The target was the putative HTH-type transcriptional regulator YybR.

Target sequence: MTVAETKVKAAREREEACLTPCPIERGMRIIGGKWKGSILWHLQDGPMRFNELTRQLGGASKKMVDQRLKEMEQQGLVSRHVLSTRPIAVAYEITEFGRSSLAVLDQLRAWAEQHQL

Starting nanobody, numbered sequentially along the chain: QVQLQESGGGLVQAGGSLRLSCAASGRNVRIYTSGWFRKAPGKEREFVAAILLRRGSTYYADSVKGRFAFSRDNAKNTVYLQMNSLKPEDTAVYYCVADDFAILSGFREEDFAYWGQGTQVTVSS

A model of the two together, with the target as the first chain:
Amino acid sequence: MTVAETKVKAAREREEACLTPCPIERGMRIIGGKWKGSILWHLQDGPMRFNELTRQLGGASKKMVDQRLKEMEQQGLVSRHVLSTRPIAVAYEITEFGRSSLAVLDQLRAWAEQHQL
Amino acid sequence: QVQLQESGGGLVQAGGSLRLSCAASGRNVRIYTSGWFRKAPGKEREFVAAILLRRGSTYYADSVKGRFAFSRDNAKNTVYLQMNSLKPEDTAVYYCVADDFAILSGFREEDFAYWGQGTQVTVSS
Repeated sequence: MTVAETKVKAAREREEACLTPCPIERGMRIIGGKWKGSILWHLQDGPMRFNELTRQLGGASKKMVDQRLKEMEQQGLVSRHVLSTRPIAVAYEITEFGRSSLAVLDQLRAWAEQHQL
Repeated sequence: QVQLQESGGGLVQAGGSLRLSCAASGRNVRIYTSGWFRKAPGKEREFVAAILLRRGSTYYADSVKGRFAFSRDNAKNTVYLQMNSLKPEDTAVYYCVADDFAILSGFREEDFAYWGQGTQVTVSS
């Protein structure tokens, strides 16, 4: 491969990355944003009732947690279980897809702790 | 429905040890939290210890911390509570408890859906 061919190949690869979201951006669209990582992390031990989950997420309102969980359900990260309708009570369980992200989240946790973020 | 069967209670001298067992059985058993409450005469039931079964995280009441420890046999759906350095104030009926959901804090009686019949632990001086 000539220098010119290498330069054209590198430019084409950069251009293709600009035209489509890169894998990191695609991953961040799923697991990024406020509270989603913490929610997944707390669901490692099994399904959890909504009120218990909100107690574990200090600083988050119930409305914000509910909104995030609905988004995560649509993304296939968690499944929602209706326990009763009068009064309404729900629980959430991490899916196999959601669980597959936990290794990445653990590395993110370690990096954040290392740098005191 | 989940049935919980306790065993291992009895009479022991102060400073001694006992191991309580709690076996879960029933159709489609899916338990994520297990634990123990105890009731001494003239007192309300109180939380003793809990374990999250998926990862093995444990929680202990301050009065038993360092003296009581969980272990488990996943193949038998059984948890064990090793009770060491027993004191007369540990005398109580011990109830195994469990729930279909993960419980990380609070550990109130109403948080647990399933209850055993209780096993008597008596610690003599």

All structures and outcomes here were computed, so each verdict reflects a predicted interface and none was measured in an experiment.

The first trial, R54K in CDR2, had no appreciable predicted effect. The arginine had hydrogen-bonded to the backbone of target Q44 and rested against target D45 and R99. Lysine kept only the D45 contact, with its positive charge still near R99. The backbone hydrogen bond therefore seemed dispensable, but with nothing gained, the starting sequence remained the working design.

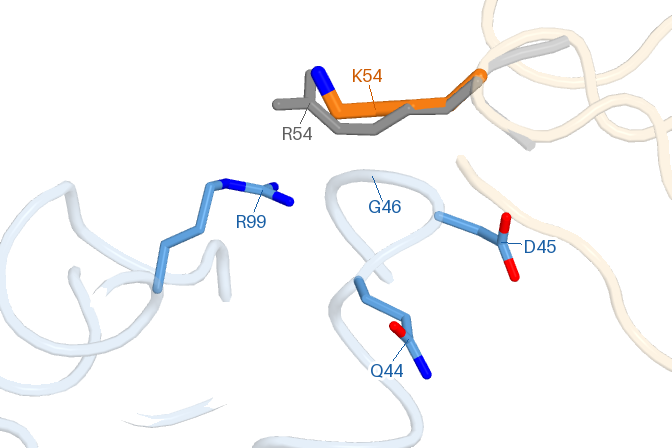
R54K beside target Q44, D45, G46 and R99, with the old side chain in gray, the new one in orange and target residues in blue. Dashes in these pictures mark polar contacts in a single prediction; the text follows the consensus of the predictions, so the two can differ.

The predicted effect of D100N, in CDR3, was positive. Aspartate and asparagine both only grazed target P47, so direct contacts did not explain the gain. The mutation removed a negative charge with little change in shape, which may have suited a site containing the acidic target residues D45 and E52. N100 entered the working design.

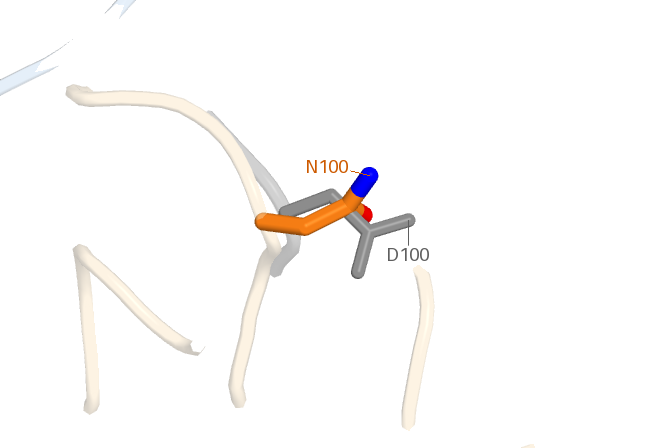
D100N, with no target residue near enough to be drawn.

G106M, also in CDR3, was predicted to destabilize the complex severely. Neither residue made lasting contact with the target, so the cause may have lain within the binder. Glycine can adopt backbone angles that other residues find costly, and the loop may have needed this freedom to position its neighbors L104 and S105. Glycine stayed.

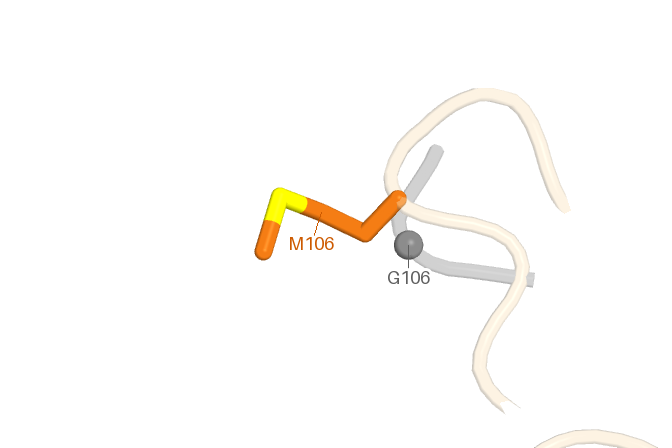
G106M, with no target residue within drawing range.

L104V was predicted to be tolerated. This CDR3 leucine had lain against target M48 and Q56, with its backbone hydrogen-bonded to target E52. Valine preserved all of this and also touched E52. Nearby, binder S105 gained a hydrogen bond to E52, while binder A102 lost contact with target G46. The exact shape of the aliphatic side chain appeared to matter little, and the working design kept leucine.

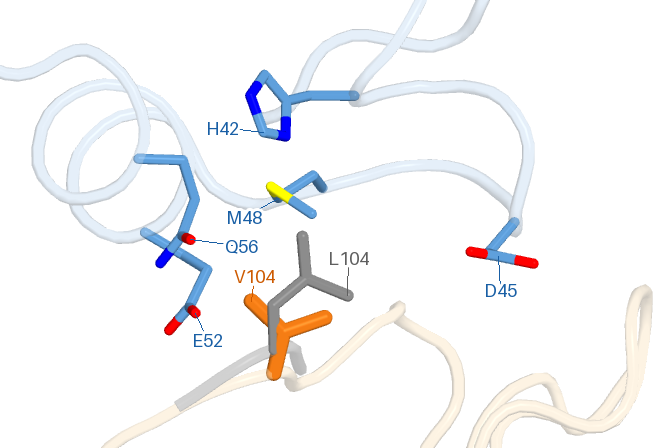
L104V among target H42, D45, M48, E52 and Q56.

For A102Y, the predicted effect was strongly negative. The CDR3 alanine had sat against target D45 and G46 and formed a backbone-to-backbone hydrogen bond with target P47. With tyrosine, the binder could no longer be placed reliably. A main-chain hydrogen bond requires a close approach, which probably left no room for a ring. The mutation was discarded.

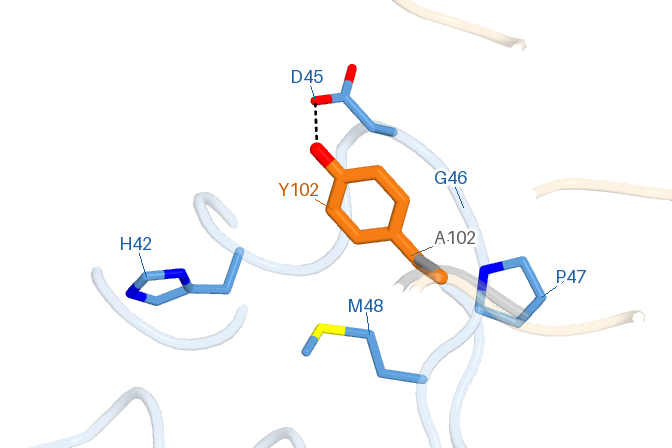
A102Y with target H42, D45, G46, P47 and M48.

R55E, in the binder's CDR2, was predicted to be highly damaging. The arginine had lain along target Q44 and D45, hydrogen-bonding to the former and forming a salt bridge with the latter. The glutamate variant gave no trustworthy binding geometry. The likely reason was that charge reversal turned attraction to D45 into repulsion, and arginine was retained.

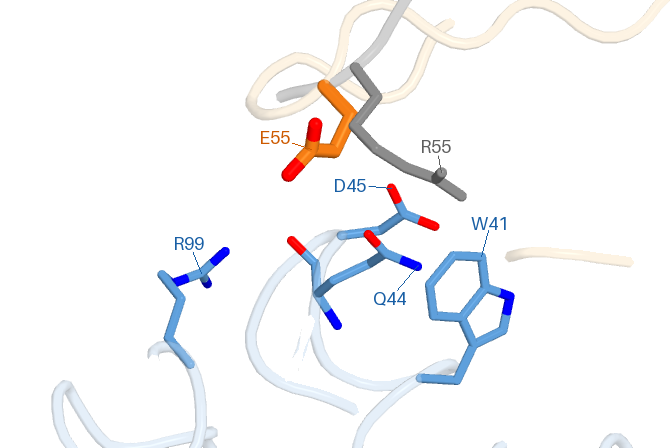
Binder R55E near target W41, Q44, D45 and R99.

The CDR1 mutation Y32L was predicted to destabilize the complex greatly. Tyrosine had covered G46 and P47 in the target loop, and with leucine the docking became uncertain. Aromatic rings pack well against proline and the exposed backbone of glycine, and a shorter, branched side chain presumably could not supply the same flat surface. Y32 remained in place.

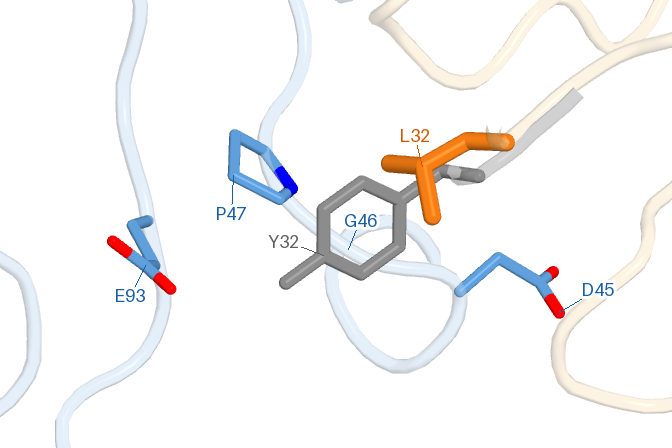
Y32L alongside target D45, G46, P47 and E93.

L104K was predicted to be advantageous. Like leucine, lysine touched target M48 and Q56 and kept the backbone hydrogen bond to target E52. It also formed a salt bridge with target D45 and hydrogen bonds to the side chain and backbone of target H42. Elsewhere, binder S105 gained a hydrogen bond to E52, while binder R55 and A102 lost their packing against D45 and G46, respectively.

Lysine seemed to meet two needs here: its hydrocarbon stem replaced the leucine packing, and its charged tip reached polar partners at the end of the target helix. The working design now carried D100N+L104K.

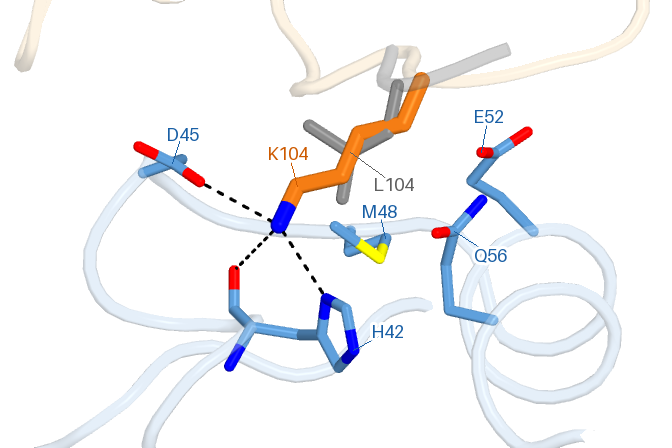
L104K surrounded by target H42, D45, M48, E52 and Q56.

S57I, in CDR2, was predicted to stabilize the complex. Serine had made no persistent target contact, and isoleucine only brushed target D45, although binder A102 regained its contact with target G46. These small changes offered an incomplete explanation; the larger, branched side chain may have helped settle the binder's loops. The working design became S57I+D100N+L104K.

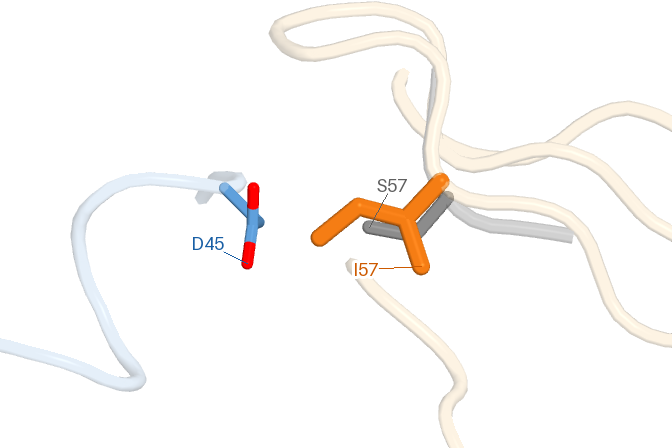
S57I next to target D45.

A102H had a strongly negative predicted effect. Alanine's close fit against target D45, G46 and P47 gave way to a complex with no dependable arrangement. Histidine is smaller than tyrosine and chemically different, so the shared outcome pointed toward bulk as the problem. Alanine was kept.

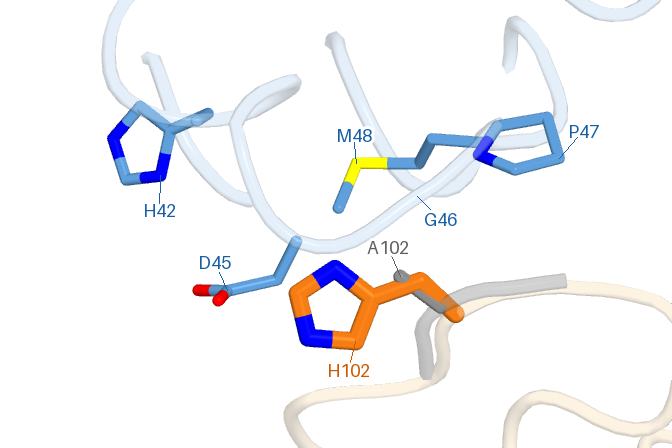
A102H with target H42, D45, G46, P47 and M48.

The predicted effect of F101L, in CDR3, was neutral. Phenylalanine had spanned target P47, M48 and R49 in the loop and L83 and A91 in the strands. Leucine reached only P47 and R49, and the salt bridge between binder D99 and target R49 also disappeared. The contacts did not explain why these losses cost so little, though the remaining packing on the loop may have been sufficient. The working design retained F101.

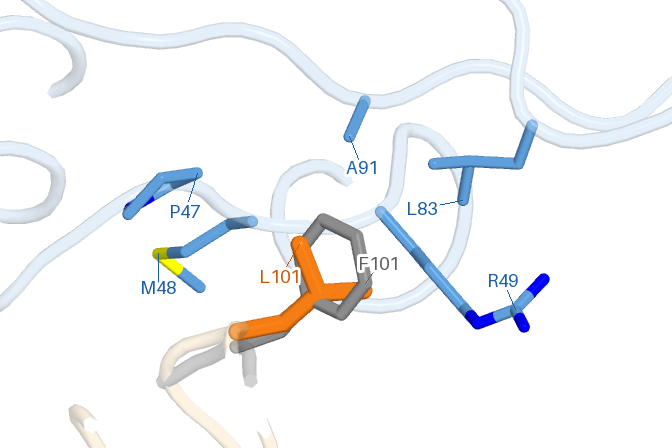
F101L facing target P47, M48, R49, L83 and A91.

I103K, in CDR3, was predicted to be damaging. Isoleucine had only skimmed target E52, whereas lysine lay against it and formed a salt bridge. However, the new positive charge also came close to target R55, and binder S105 lost a hydrogen bond to E52. Repulsion and competition for the glutamate may have outweighed the new ion pair, illustrating why a salt bridge has to be judged with its surroundings. The mutation was not adopted.

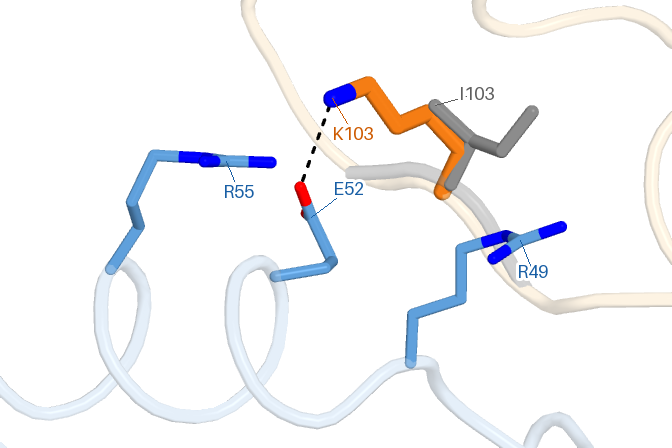
I103K near target R49, E52 and R55.

The reversion K104L was predicted to destabilize the complex sharply. Leucine maintained the contacts with target M48, Q56 and E52 but gave up lysine's interactions with target H42 and D45. Binder S105 also lost a hydrogen bond to E52. Binder R55 recovered a hydrogen bond to target Q44 and packing against D45, evidently too little to compensate. This supported the value of the lysine tip, now with I57 present, and K104 stayed.

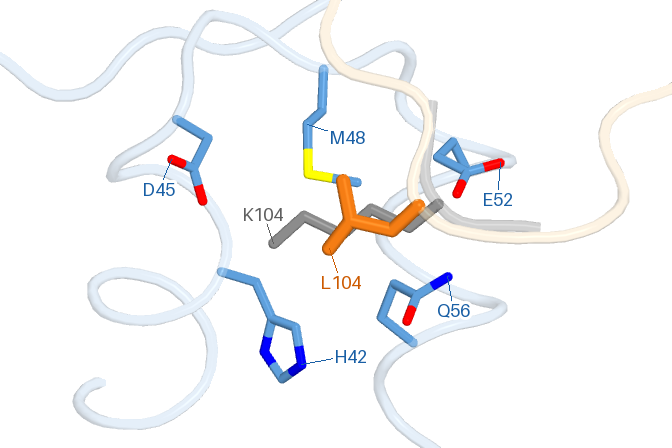
K104L among target H42, D45, M48, E52 and Q56.

K104I was predicted to be very damaging as well. Isoleucine preserved the M48 and Q56 packing and the backbone bond to E52, but lost the links to target H42 and D45. Binder R55 gained packing against D45 as binder A102 lost it. Valine had matched leucine, and both leucine and isoleucine fell well short of lysine, suggesting that reshaping a nonpolar side chain could not replace the polar interactions. Lysine was again retained.

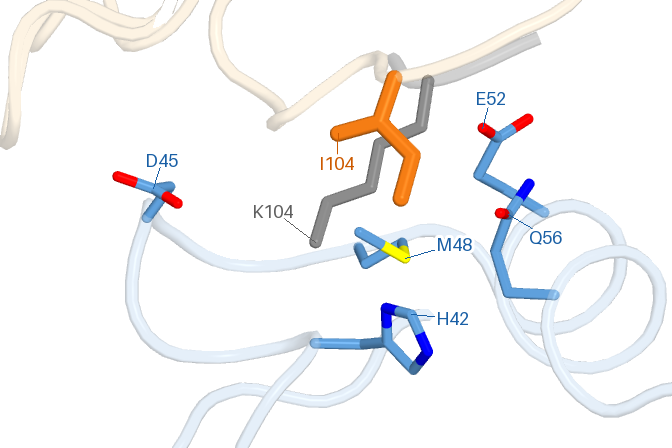
K104I with target H42, D45, M48, E52 and Q56.

N28D, in CDR1, was predicted to be tolerated. Neither asparagine nor aspartate engaged the target in a sustained way, so the added charge probably lay too far from the interface to matter. The working design was unchanged.

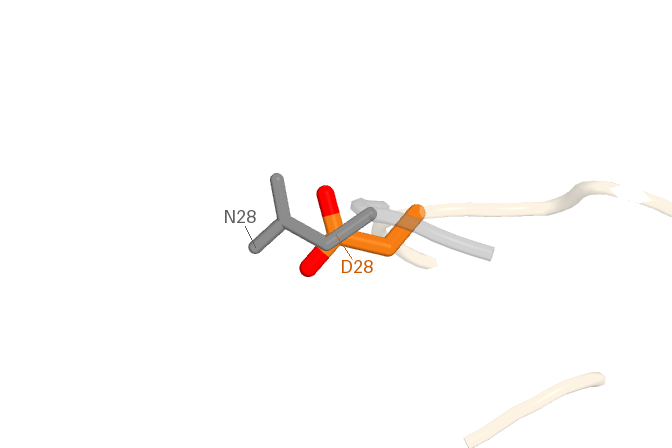
N28D, with no target residue close enough to appear.

The predicted effect of A102F was strongly negative. Where alanine had nestled against target D45 and G46 and bonded to the P47 backbone, phenylalanine left the binder without a credible placement. Removing tyrosine's hydroxyl thus offered no rescue, consistent with a space too tight for any of the rings tried. A102 was kept.

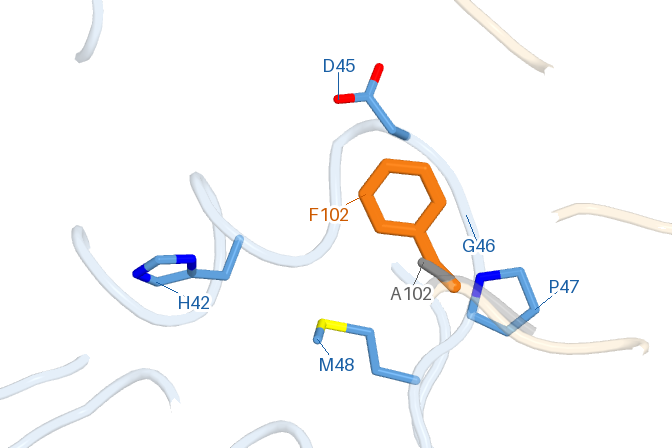
A102F beside target H42, D45, G46, P47 and M48.

D111S, in CDR3, made essentially no predicted difference. Aspartate and serine each had only marginal contact with target R49. Unlike D100N, this removal of a negative charge brought no gain, suggesting that the location of the charge mattered. The mutation was not carried forward.

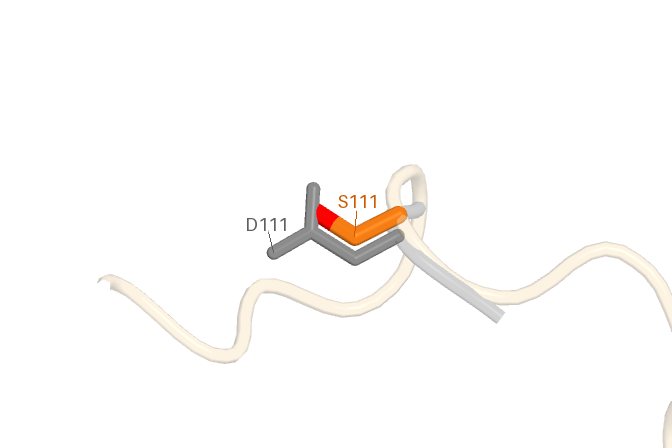
D111S, with no target residue near enough to be shown.

The best design overall was S57I+D100N+L104K. It had a confidently modelled interface and was predicted to be far better than the starting nanobody.

Final sequence: QVQLQESGGGLVQAGGSLRLSCAASGRNVRIYTSGWFRKAPGKEREFVAAILLRRGITYYADSVKGRFAFSRDNAKNTVYLQMNSLKPEDTAVYYCVADNFAIKSGFREEDFAYWGQGTQVTVSS

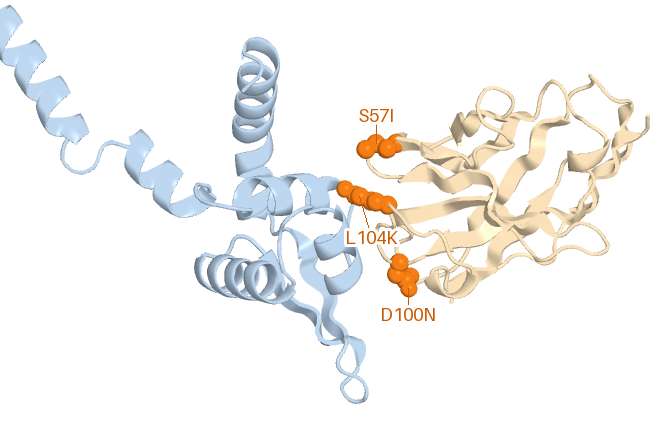
The whole final complex, with the target in pale blue, the binder in pale orange and the side chains that differ from the start as orange spheres.

Taken together, the predictions favored a binder that gripped the target's G46–R49 loop and the helices on either side, with positive charge directed at target D45. Binder R55 supplied one such charge, and K104 supplied another while also reaching target H42 and lying against M48 and Q56. The close fit to the loop favored aromatic Y32 and small A102, and binder K104 and S105 held target E52 through hydrogen bonds. Flexible G106, neutral N100 and branched I57 were preferred despite little or no direct contact. There was latitude for lysine at binder position 54, leucine at 101, aspartate at 28 and serine at 111.

The predictions argued against rings at binder position 102, an acid at 55, leucine at 32, methionine at 106 and a purely aliphatic side chain at 104. They also disfavored lysine at 103, where pairing with target E52 brought its charge close to target R55.